Nanobody variants against a BEACH domain-containing protein

The nanobody covers a patch of helices, short strands and loops on a BEACH domain-containing protein from Actinomycetes, where acidic side chains lie among hydrophobic ones. None of these binders was made or assayed, so all structures and outcomes are computed predictions.

Target sequence: MQLITAFDTAFGEFDRLVHEVRDDQWHAATPCADWSVRELVNHLVSEHLWAPHLLGGATLEDVGDRFDGDVLDGDPVLAWERAATASYPAFHREGALRGPVHVTGGEVPAPVYGWQMTADLAVHAWDLARGIEAEVIIPDELARTLHEQAEPEIPADGLPGLFGPPVEVPSSASPQDRLLALLGRRP

Starting nanobody: QVQLVESGGGMVQPGGSLRLSCAASGFIIRDSDMSWVRRAPGKGPEWVSYILPVDDALIYADSVKGRFTISRDNAKNTLYLQMNSLKPEDTALYYCARFFLLFRKLYAYWGQGTQVTVSS

Structure prediction before any mutation:
Amino acid sequence: MQLITAFDTAFGEFDRLVHEVRDDQWHAATPCADWSVRELVNHLVSEHLWAPHLLGGATLEDVGDRFDGDVLDGDPVLAWERAATASYPAFHREGALRGPVHVTGGEVPAPVYGWQMTADLAVHAWDLARGIEAEVIIPDELARTLHEQAEPEIPADGLPGLFGPPVEVPSSASPQDRLLALLGRRP
Amino acid sequence: QVQLVESGGGMVQPGGSLRLSCAASGFIIRDSDMSWVRRAPGKGPEWVSYILPVDDALIYADSVKGRFTISRDNAKNTLYLQMNSLKPEDTALYYCARFFLLFRKLYAYWGQGTQVTVSS
Repeated sequence: MQLITAFDTAFGEFDRLVHEVRDDQWHAATPCADWSVRELVNHLVSEHLWAPHLLGGATLEDVGDRFDGDVLDGDPVLAWERAATASYPAFHREGALRGPVHVTGGEVPAPVYGWQMTADLAVHAWDLARGIEAEVIIPDELARTLHEQAEPEIPADGLPGLFGPPVEVPSSASPQDRLLALLGRRP
Repeated sequence: QVQLVESGGGMVQPGGSLRLSCAASGFIIRDSDMSWVRRAPGKGPEWVSYILPVDDALIYADSVKGRFTISRDNAKNTLYLQMNSLKPEDTALYYCARFFLLFRKLYAYWGQGTQVTVSS
């Protein structure tokens, strides 16, 4: 599956779900034990505010603490829309995926960053859907691709502070359920 | 435990060729993001090439495109870097790395490195 197709698919699903959050749901719990719906959306907004800077060649020092803390202000949906409006074109700009991205500890090719952002969107779309009692769609090809990338990186005990250990699923589990279970969720 | 052992470095004249090897143990190289990274004298690390498990994507720094080729032998759990048309600026300590990105932080496991010297 090509990266930009995967990104668009995950991006569209998360965007759809953000617009489905009701006013009384922002403090609802999510499968991310540390995050309410609002805190989960704050994480994605922050990451997508970073994206145009990193894809443009900025260092972490260039950005500083600009996107630390609460980036939603009084209107979480509007905050997401602003971040999305900056981030989506940045990933689609000609040459965006050819340059390096400056990260803590070094540089990586932009495709490595793009796949991490795609996984972040897709998996947290499921978490958001759980928090607002909605349905999520992670297409089979996307779910399989993300599972293949993540599986070598997931320790038996999970990754503390991020997700618990992999969960067992039935042999009949969908590709979506397999991906989520690998990342410590119970589909 | 993850171990990476580089070999194949040495001295060559400009225009020469070398093939670097990286024997991996403690993980499966086929399923991992792998890179060759070099450190020239007095300089910081420079990524040279990447091989990604998804679609076997091969990525090169502009300075080495057309001259260097990354590859792997999954049966031997070994990564390679074929270096052709070597230049004096390619002189560096070359490392094999297994890496992953989590948010904006790079995590990597490194070997001891193998020295490449291109004498002019």

Numbering runs sequentially along each chain, without an antibody scheme. Each trial mutates the current lead, the best nanobody so far, in its binding loops (CDRs).

1. Problem: D31 in CDR1 rests against target P152, while P53 in CDR2 has no stable partner. What do D31R and P53K do together? Solution: The variant ranks lower, and the starting design stays. No reliable binding pose emerges, so contacts cannot explain the loss.

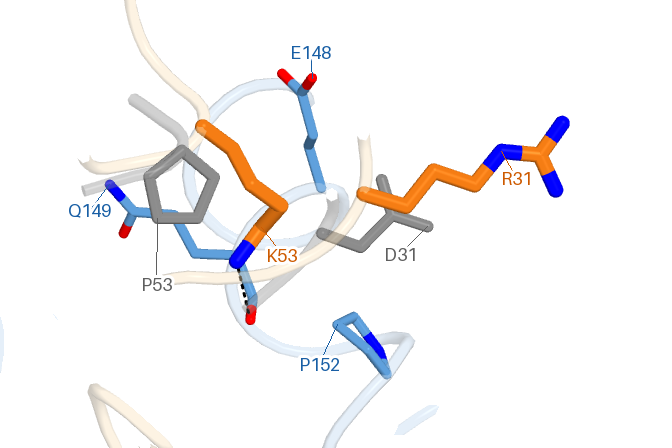
P53K and D31R near target E148, Q149 and P152, with old side chains gray, new ones orange and target residues blue. Throughout, dashed lines are the polar contacts of just the one model drawn; the text follows the consensus of the predictions, so the two can differ.

2. Problem: In CDR3, R98 forms a salt bridge with target E153, and R104 forms one with target E47 while lying against W50, L54 and L60. How do R98L and R104Y fare? Solution: They come out behind in the prediction and are dropped. The pose is uncertain, but removing two positive partners for acidic residues is a plausible cause.

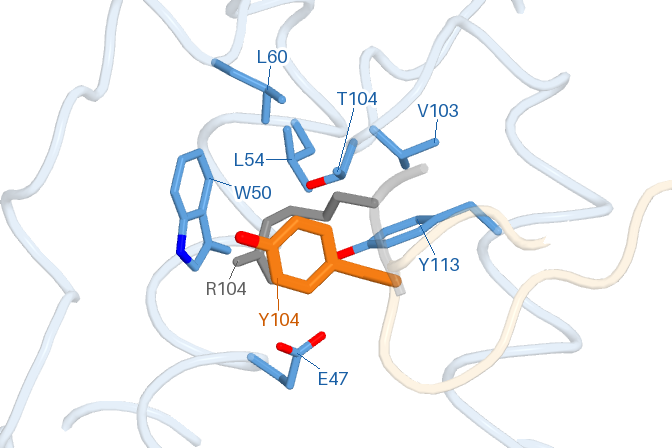
R104Y among target E47, W50, L54, L60 and T104.

3. Problem: S32 in CDR1 makes no lasting contact, and F103 in CDR3 leans on target H43. What follows from S32H and F103G? Solution: The pair is far superior by the score and enters the current lead. H32 meets target P152 and hydrogen-bonds to E153, while G103 only grazes target Q116. The added bond may help, as may glycine's flexibility, but this trial cannot separate them.

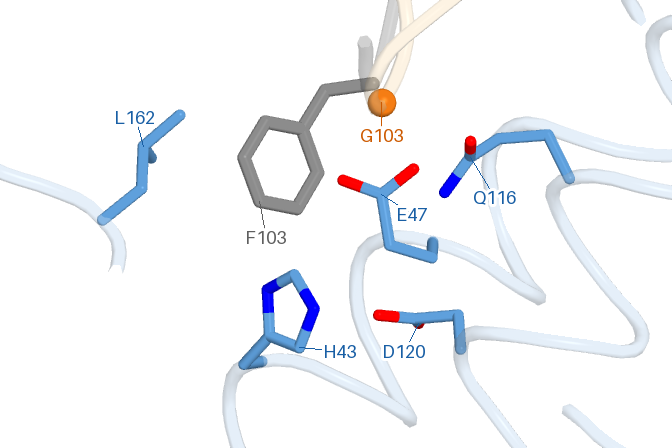
F103G near target H43, E47 and Q116.

4. Problem: D31 touches target P152, and L106 in CDR3 shares a backbone hydrogen bond with target T104 while contacting G105 and V108. Where do D31I and L106T land? Solution: The variant ranks far lower and is discarded. It cannot be placed on the target with confidence. Both new side chains branch next to the backbone and might distort their loops, though that is conjecture.

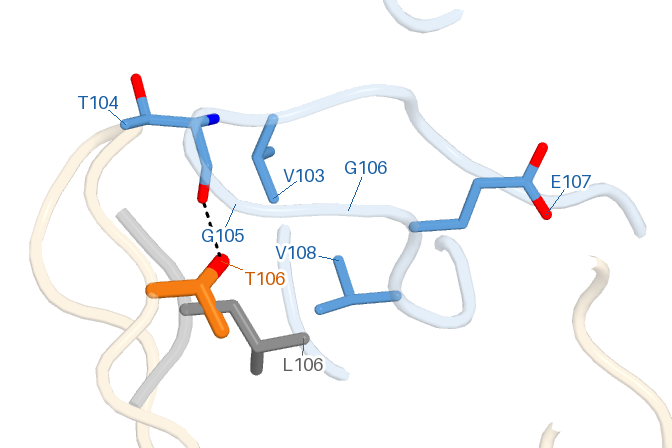
L106T beside target V103 through V108.

5. Problem: In CDR3, F100 lies against target E153 and K105 against target T104. Do F100K and K105T change the ranking? Solution: The result is about level, so the current lead stands. Each new residue keeps the same partner, though binder L106 loses target V108. K100 forms no salt bridge with E153, suggesting that a nearby positive charge is not enough.

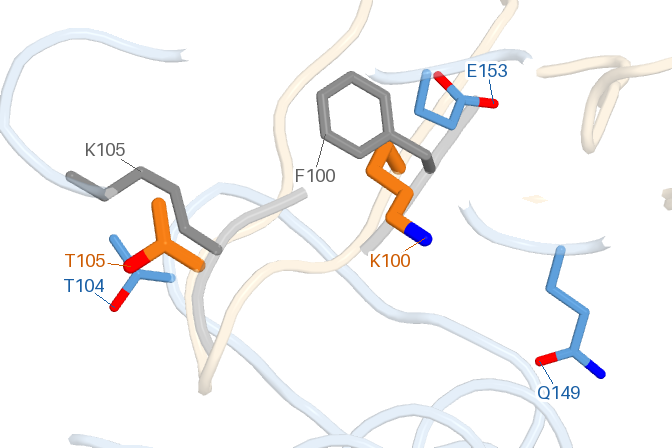
F100K and K105T with target T104, Q149 and E153.

6. Problem: Y50 in CDR2 hydrogen-bonds to the backbone of target E107 and touches P109, while L101 in CDR3 sits among target V103, V112, Y113 and Q116. What comes of Y50V and L101M? Solution: This pair is inferior by the score and is not kept. V50 retains only P109, and M101 trades V103 for target V108. Either side chain may fit less snugly.

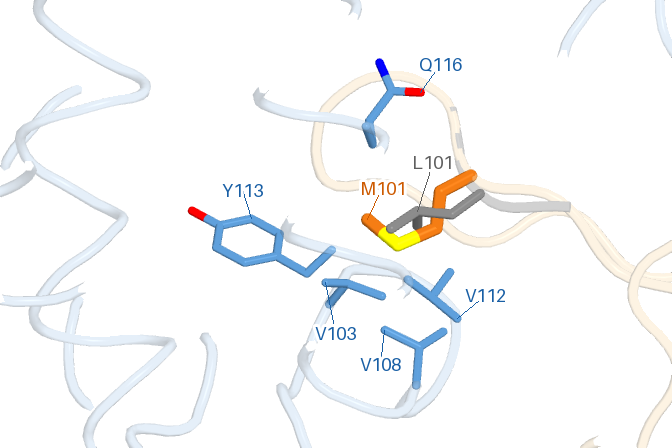
L101M among target V103, V108, V112, Y113 and Q116.

7. Problem: D31 contacts target P152, and D55 in CDR2 just brushes target M1. What is the effect of D31R with D55V? Solution: The variant comes out ahead in the prediction and becomes the current lead. R31 only skims target E148, E151 and P152. V55 settles on target W115 as binder V54 shifts from W115 to E148. Valine probably suits that aromatic surface better than aspartate does.

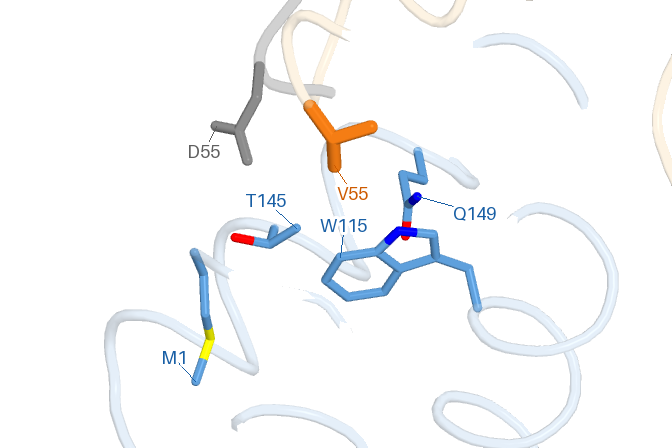
D55V near target M1, W115, T145 and Q149.

8. Problem: R31 lightly touches target E148, E151 and P152. What happens when R31D alone restores the aspartate? Solution: The ranking hardly moves, and R31 stays. D31 rests on P152 again. Charge here seems to matter little, which points to D55V as the source of the previous gain.

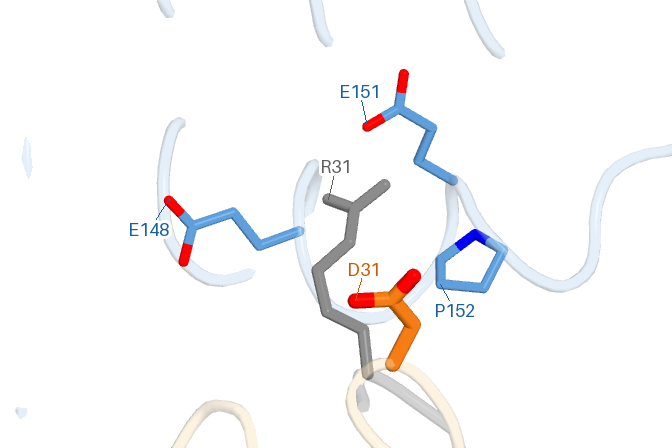
R31D beside target E148, E151 and P152.

9. Problem: R31 has those same light contacts, and L101 nestles among target V103, V112, Y113 and Q116. How do R31H and L101Y compare? Solution: They rank lower and are set aside. H31 meets target P152, and Y101 adds target V108. Binder L102 gains target L159 and F163, while R104 loses target L54. The added contacts bring no net benefit, perhaps because the bulkier tyrosine displaces CDR3, though H31 may contribute.

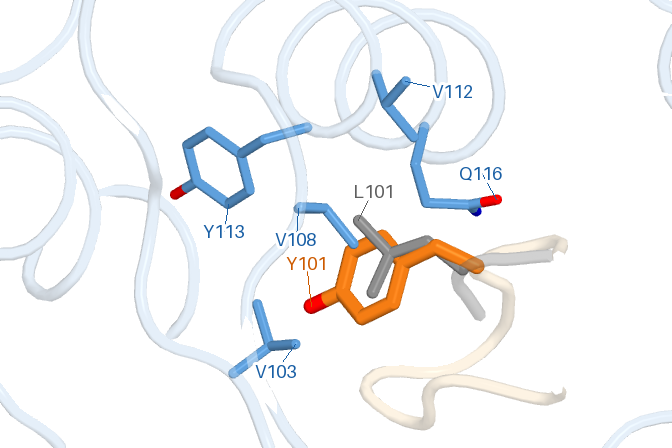
L101Y among target V103, V108, V112, Y113 and Q116.

10. Problem: R98 and R104 still pair with target E153 and E47, respectively. What do R98L and R104Y do in the current lead? Solution: The prediction puts them far behind, so both arginines stay. L98 has no steady partner, and Y104 leaves target W50, L54 and T104, hydrogen-bonding to D120 instead. Binder H32 also loses its bond to E153. Losing both salt bridges and rearranging the loop probably outweighs the new contacts.

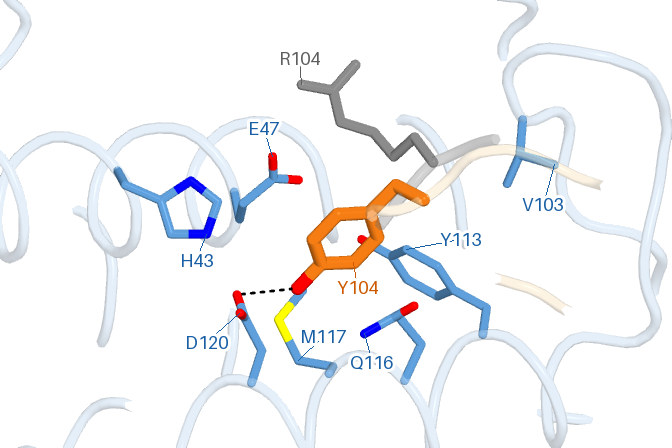
R104Y near target E47, Y113, Q116, M117 and D120.

11. Problem: H32 touches target P152 and bonds to E153, while Y50 engages target E107 and P109. What about H32S with Y50M? Solution: By the score the variant is far inferior, and it is dropped. S32 scarcely reaches P152 and E153, and M50 lies on target P109 and V112. Together with trial 3, this suggests that H32 matters, although neither trial isolates it.

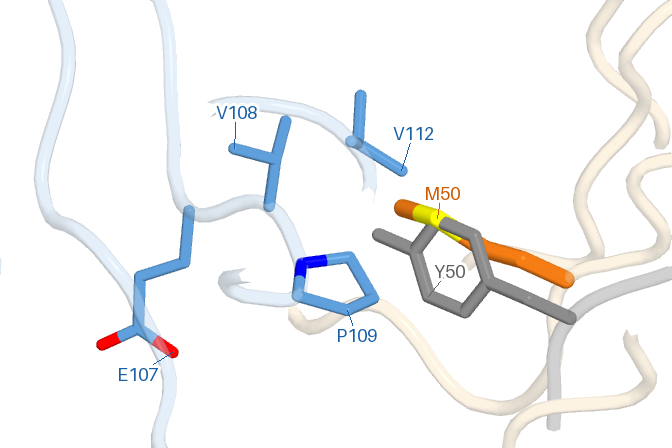
Y50M beside target E107, V108, P109 and V112.

12. Problem: V54 in CDR2 contacts target E148 and Q149, and L106 runs along target T104, G105 and V108. How does the design respond to V54K and L106Q? Solution: It ranks about the same, and neither mutation is kept. K54 bonds to Q149 and forms a salt bridge with target E153. Q106 keeps the backbone bond to T104 and adds a hydrogen bond to G105. The cost of taking polar groups out of water may cancel these gains.

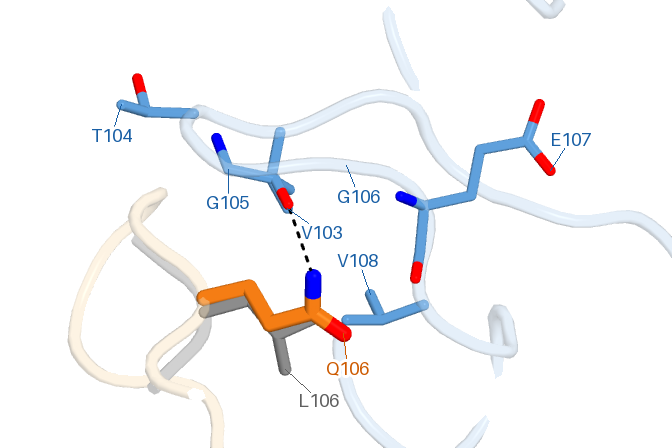
L106Q beside target V103 through V108.

13. Problem: I59 in CDR2 lies against target P109 and P111. Does I59M make a difference? Solution: The prediction is essentially unchanged, so I59 remains. Methionine touches the same prolines, which appear to accept either hydrophobic shape.

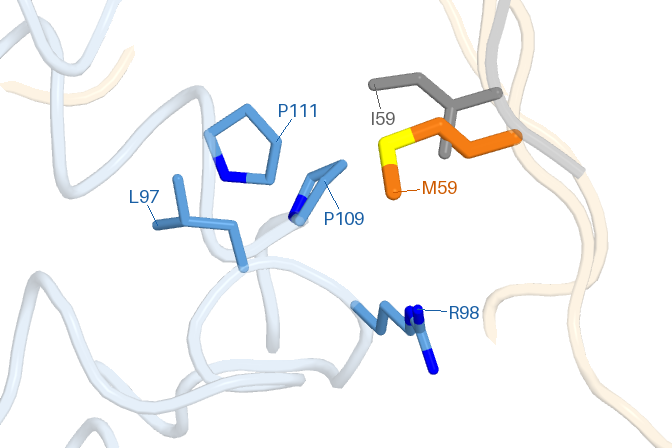
I59M near target residues L97, R98, P109 and P111.

14. Problem: Y50 bonds to target E107 and touches P109, while V54 meets target E148 and Q149. Where do Y50P and V54Y rank? Solution: They roughly tie with the current lead, which stays. P50 keeps P109, and Y54 spreads onto target W115 and T145. Binder framework residue W47 now bonds to the E107 backbone. These additions may offset the loss of Y50.

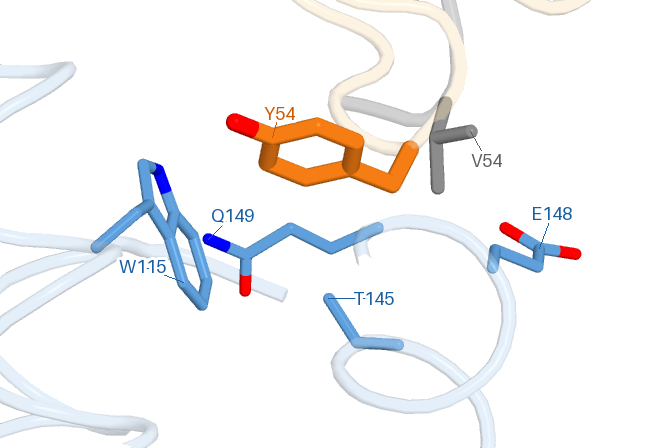
V54Y with target W115, T145, E148 and Q149.

15. Problem: V55 rests on target W115, and L102 in CDR3 on target L162. What do the larger side chains of V55I and L102Y bring? Solution: The variant is comparable by the score and is not adopted. I55 keeps W115, and Y102 adds target F163. Both sites seem to have room for extra bulk without rewarding it.

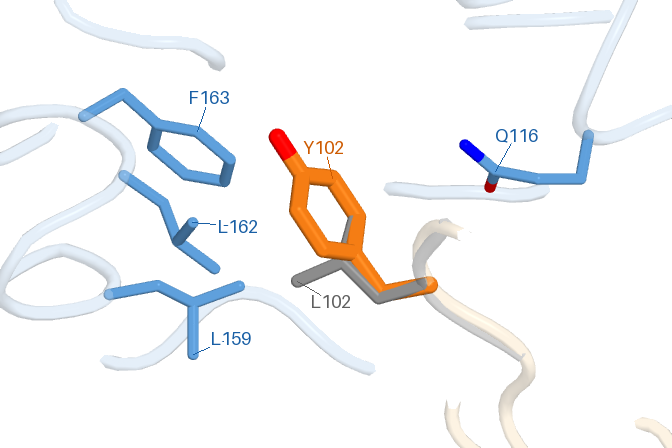
L102Y near target Q116, L159, L162 and F163.

16. Problem: Y50 contacts target E107 and P109, and R98 pairs with target E153. How do Y50H and R98H perform? Solution: They come out behind in the prediction, leaving the current lead in place. H50 touches target P109 and V112 without bonding to E107, and H98 hardly reaches E153. Shorter and mostly neutral, histidine is probably a poor substitute for arginine, though either mutation could be responsible.

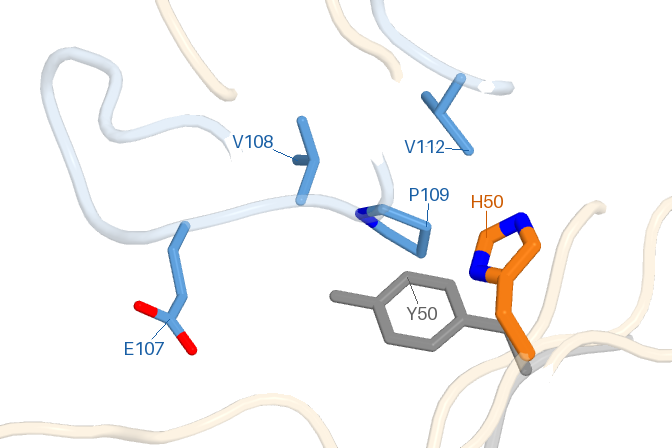
Y50H beside target E107, V108, P109 and V112.

17. Problem: P53 has no consistent contact with the target. What does P53K do alone? Solution: It ranks higher and joins the current lead. K53 forms a salt bridge with target E153 and hydrogen-bonds to the backbone of Q149. Binder F99 gains target V108 and P109, although V55 leaves target W115. Lysine's reach and charge likely suit this acidic site. The same mutation ranked lower alongside D31R in trial 1, so its value appears to depend on the surrounding sequence.

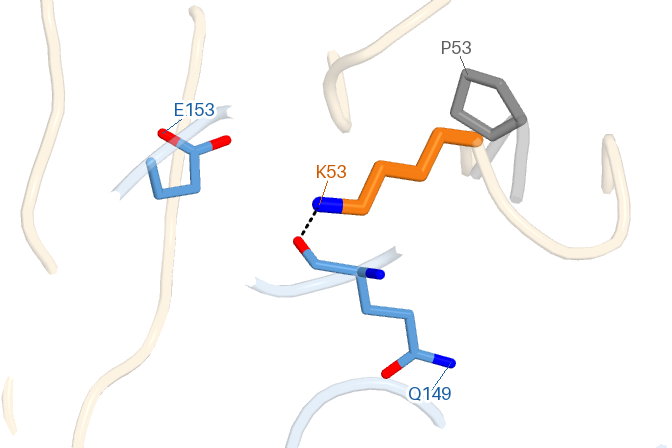
P53K with target Q149 and E153.

The best design overall carries D31R, S32H, P53K, D55V and F103G. It ranks far higher than the start, and its interface is predicted with confidence.

Final nanobody: QVQLVESGGGMVQPGGSLRLSCAASGFIIRRHDMSWVRRAPGKGPEWVSYILKVVDALIYADSVKGRFTISRDNAKNTLYLQMNSLKPEDTALYYCARFFLLGRKLYAYWGQGTQVTVSS

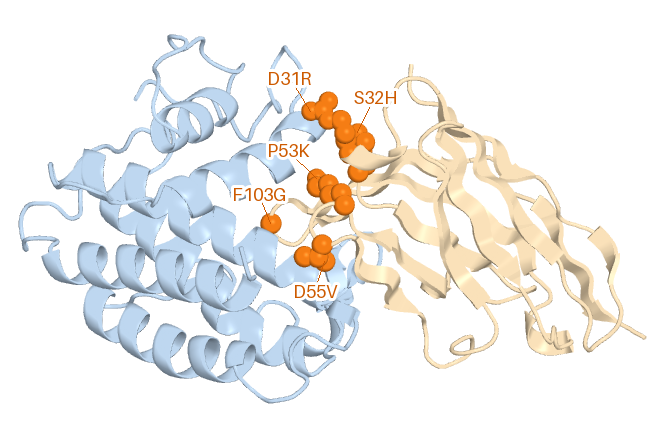
The final complex, with the target pale blue, the binder pale orange and side chains that differ from the start as orange spheres.

What does this target want from a binder? The predictions favor well-placed partners for its acidic residues: H32, K53 and R98 around target E153, and R104 reaching target E47 while lying along W50 and L54. The backbones of binder residues 104 and 106 pair with target T104. Nonpolar packing comes from Y50, L52, I59, F99 and L101, which cover the target surface around V103, V108, P109 and V112. A hydrophobic residue is favored at binder position 55, although its W115 contact does not persist, and glycine at 103 is favored in combination with H32.

Binder positions 54, 59, 100, 102 and 105 tolerate the alternatives tried. On the evidence of paired mutations, the predictions argue against removing H32 or the two CDR3 arginines, replacing L101 with methionine or tyrosine, and combining I31 with T106. Extra contacts alone do not ensure stronger predicted binding.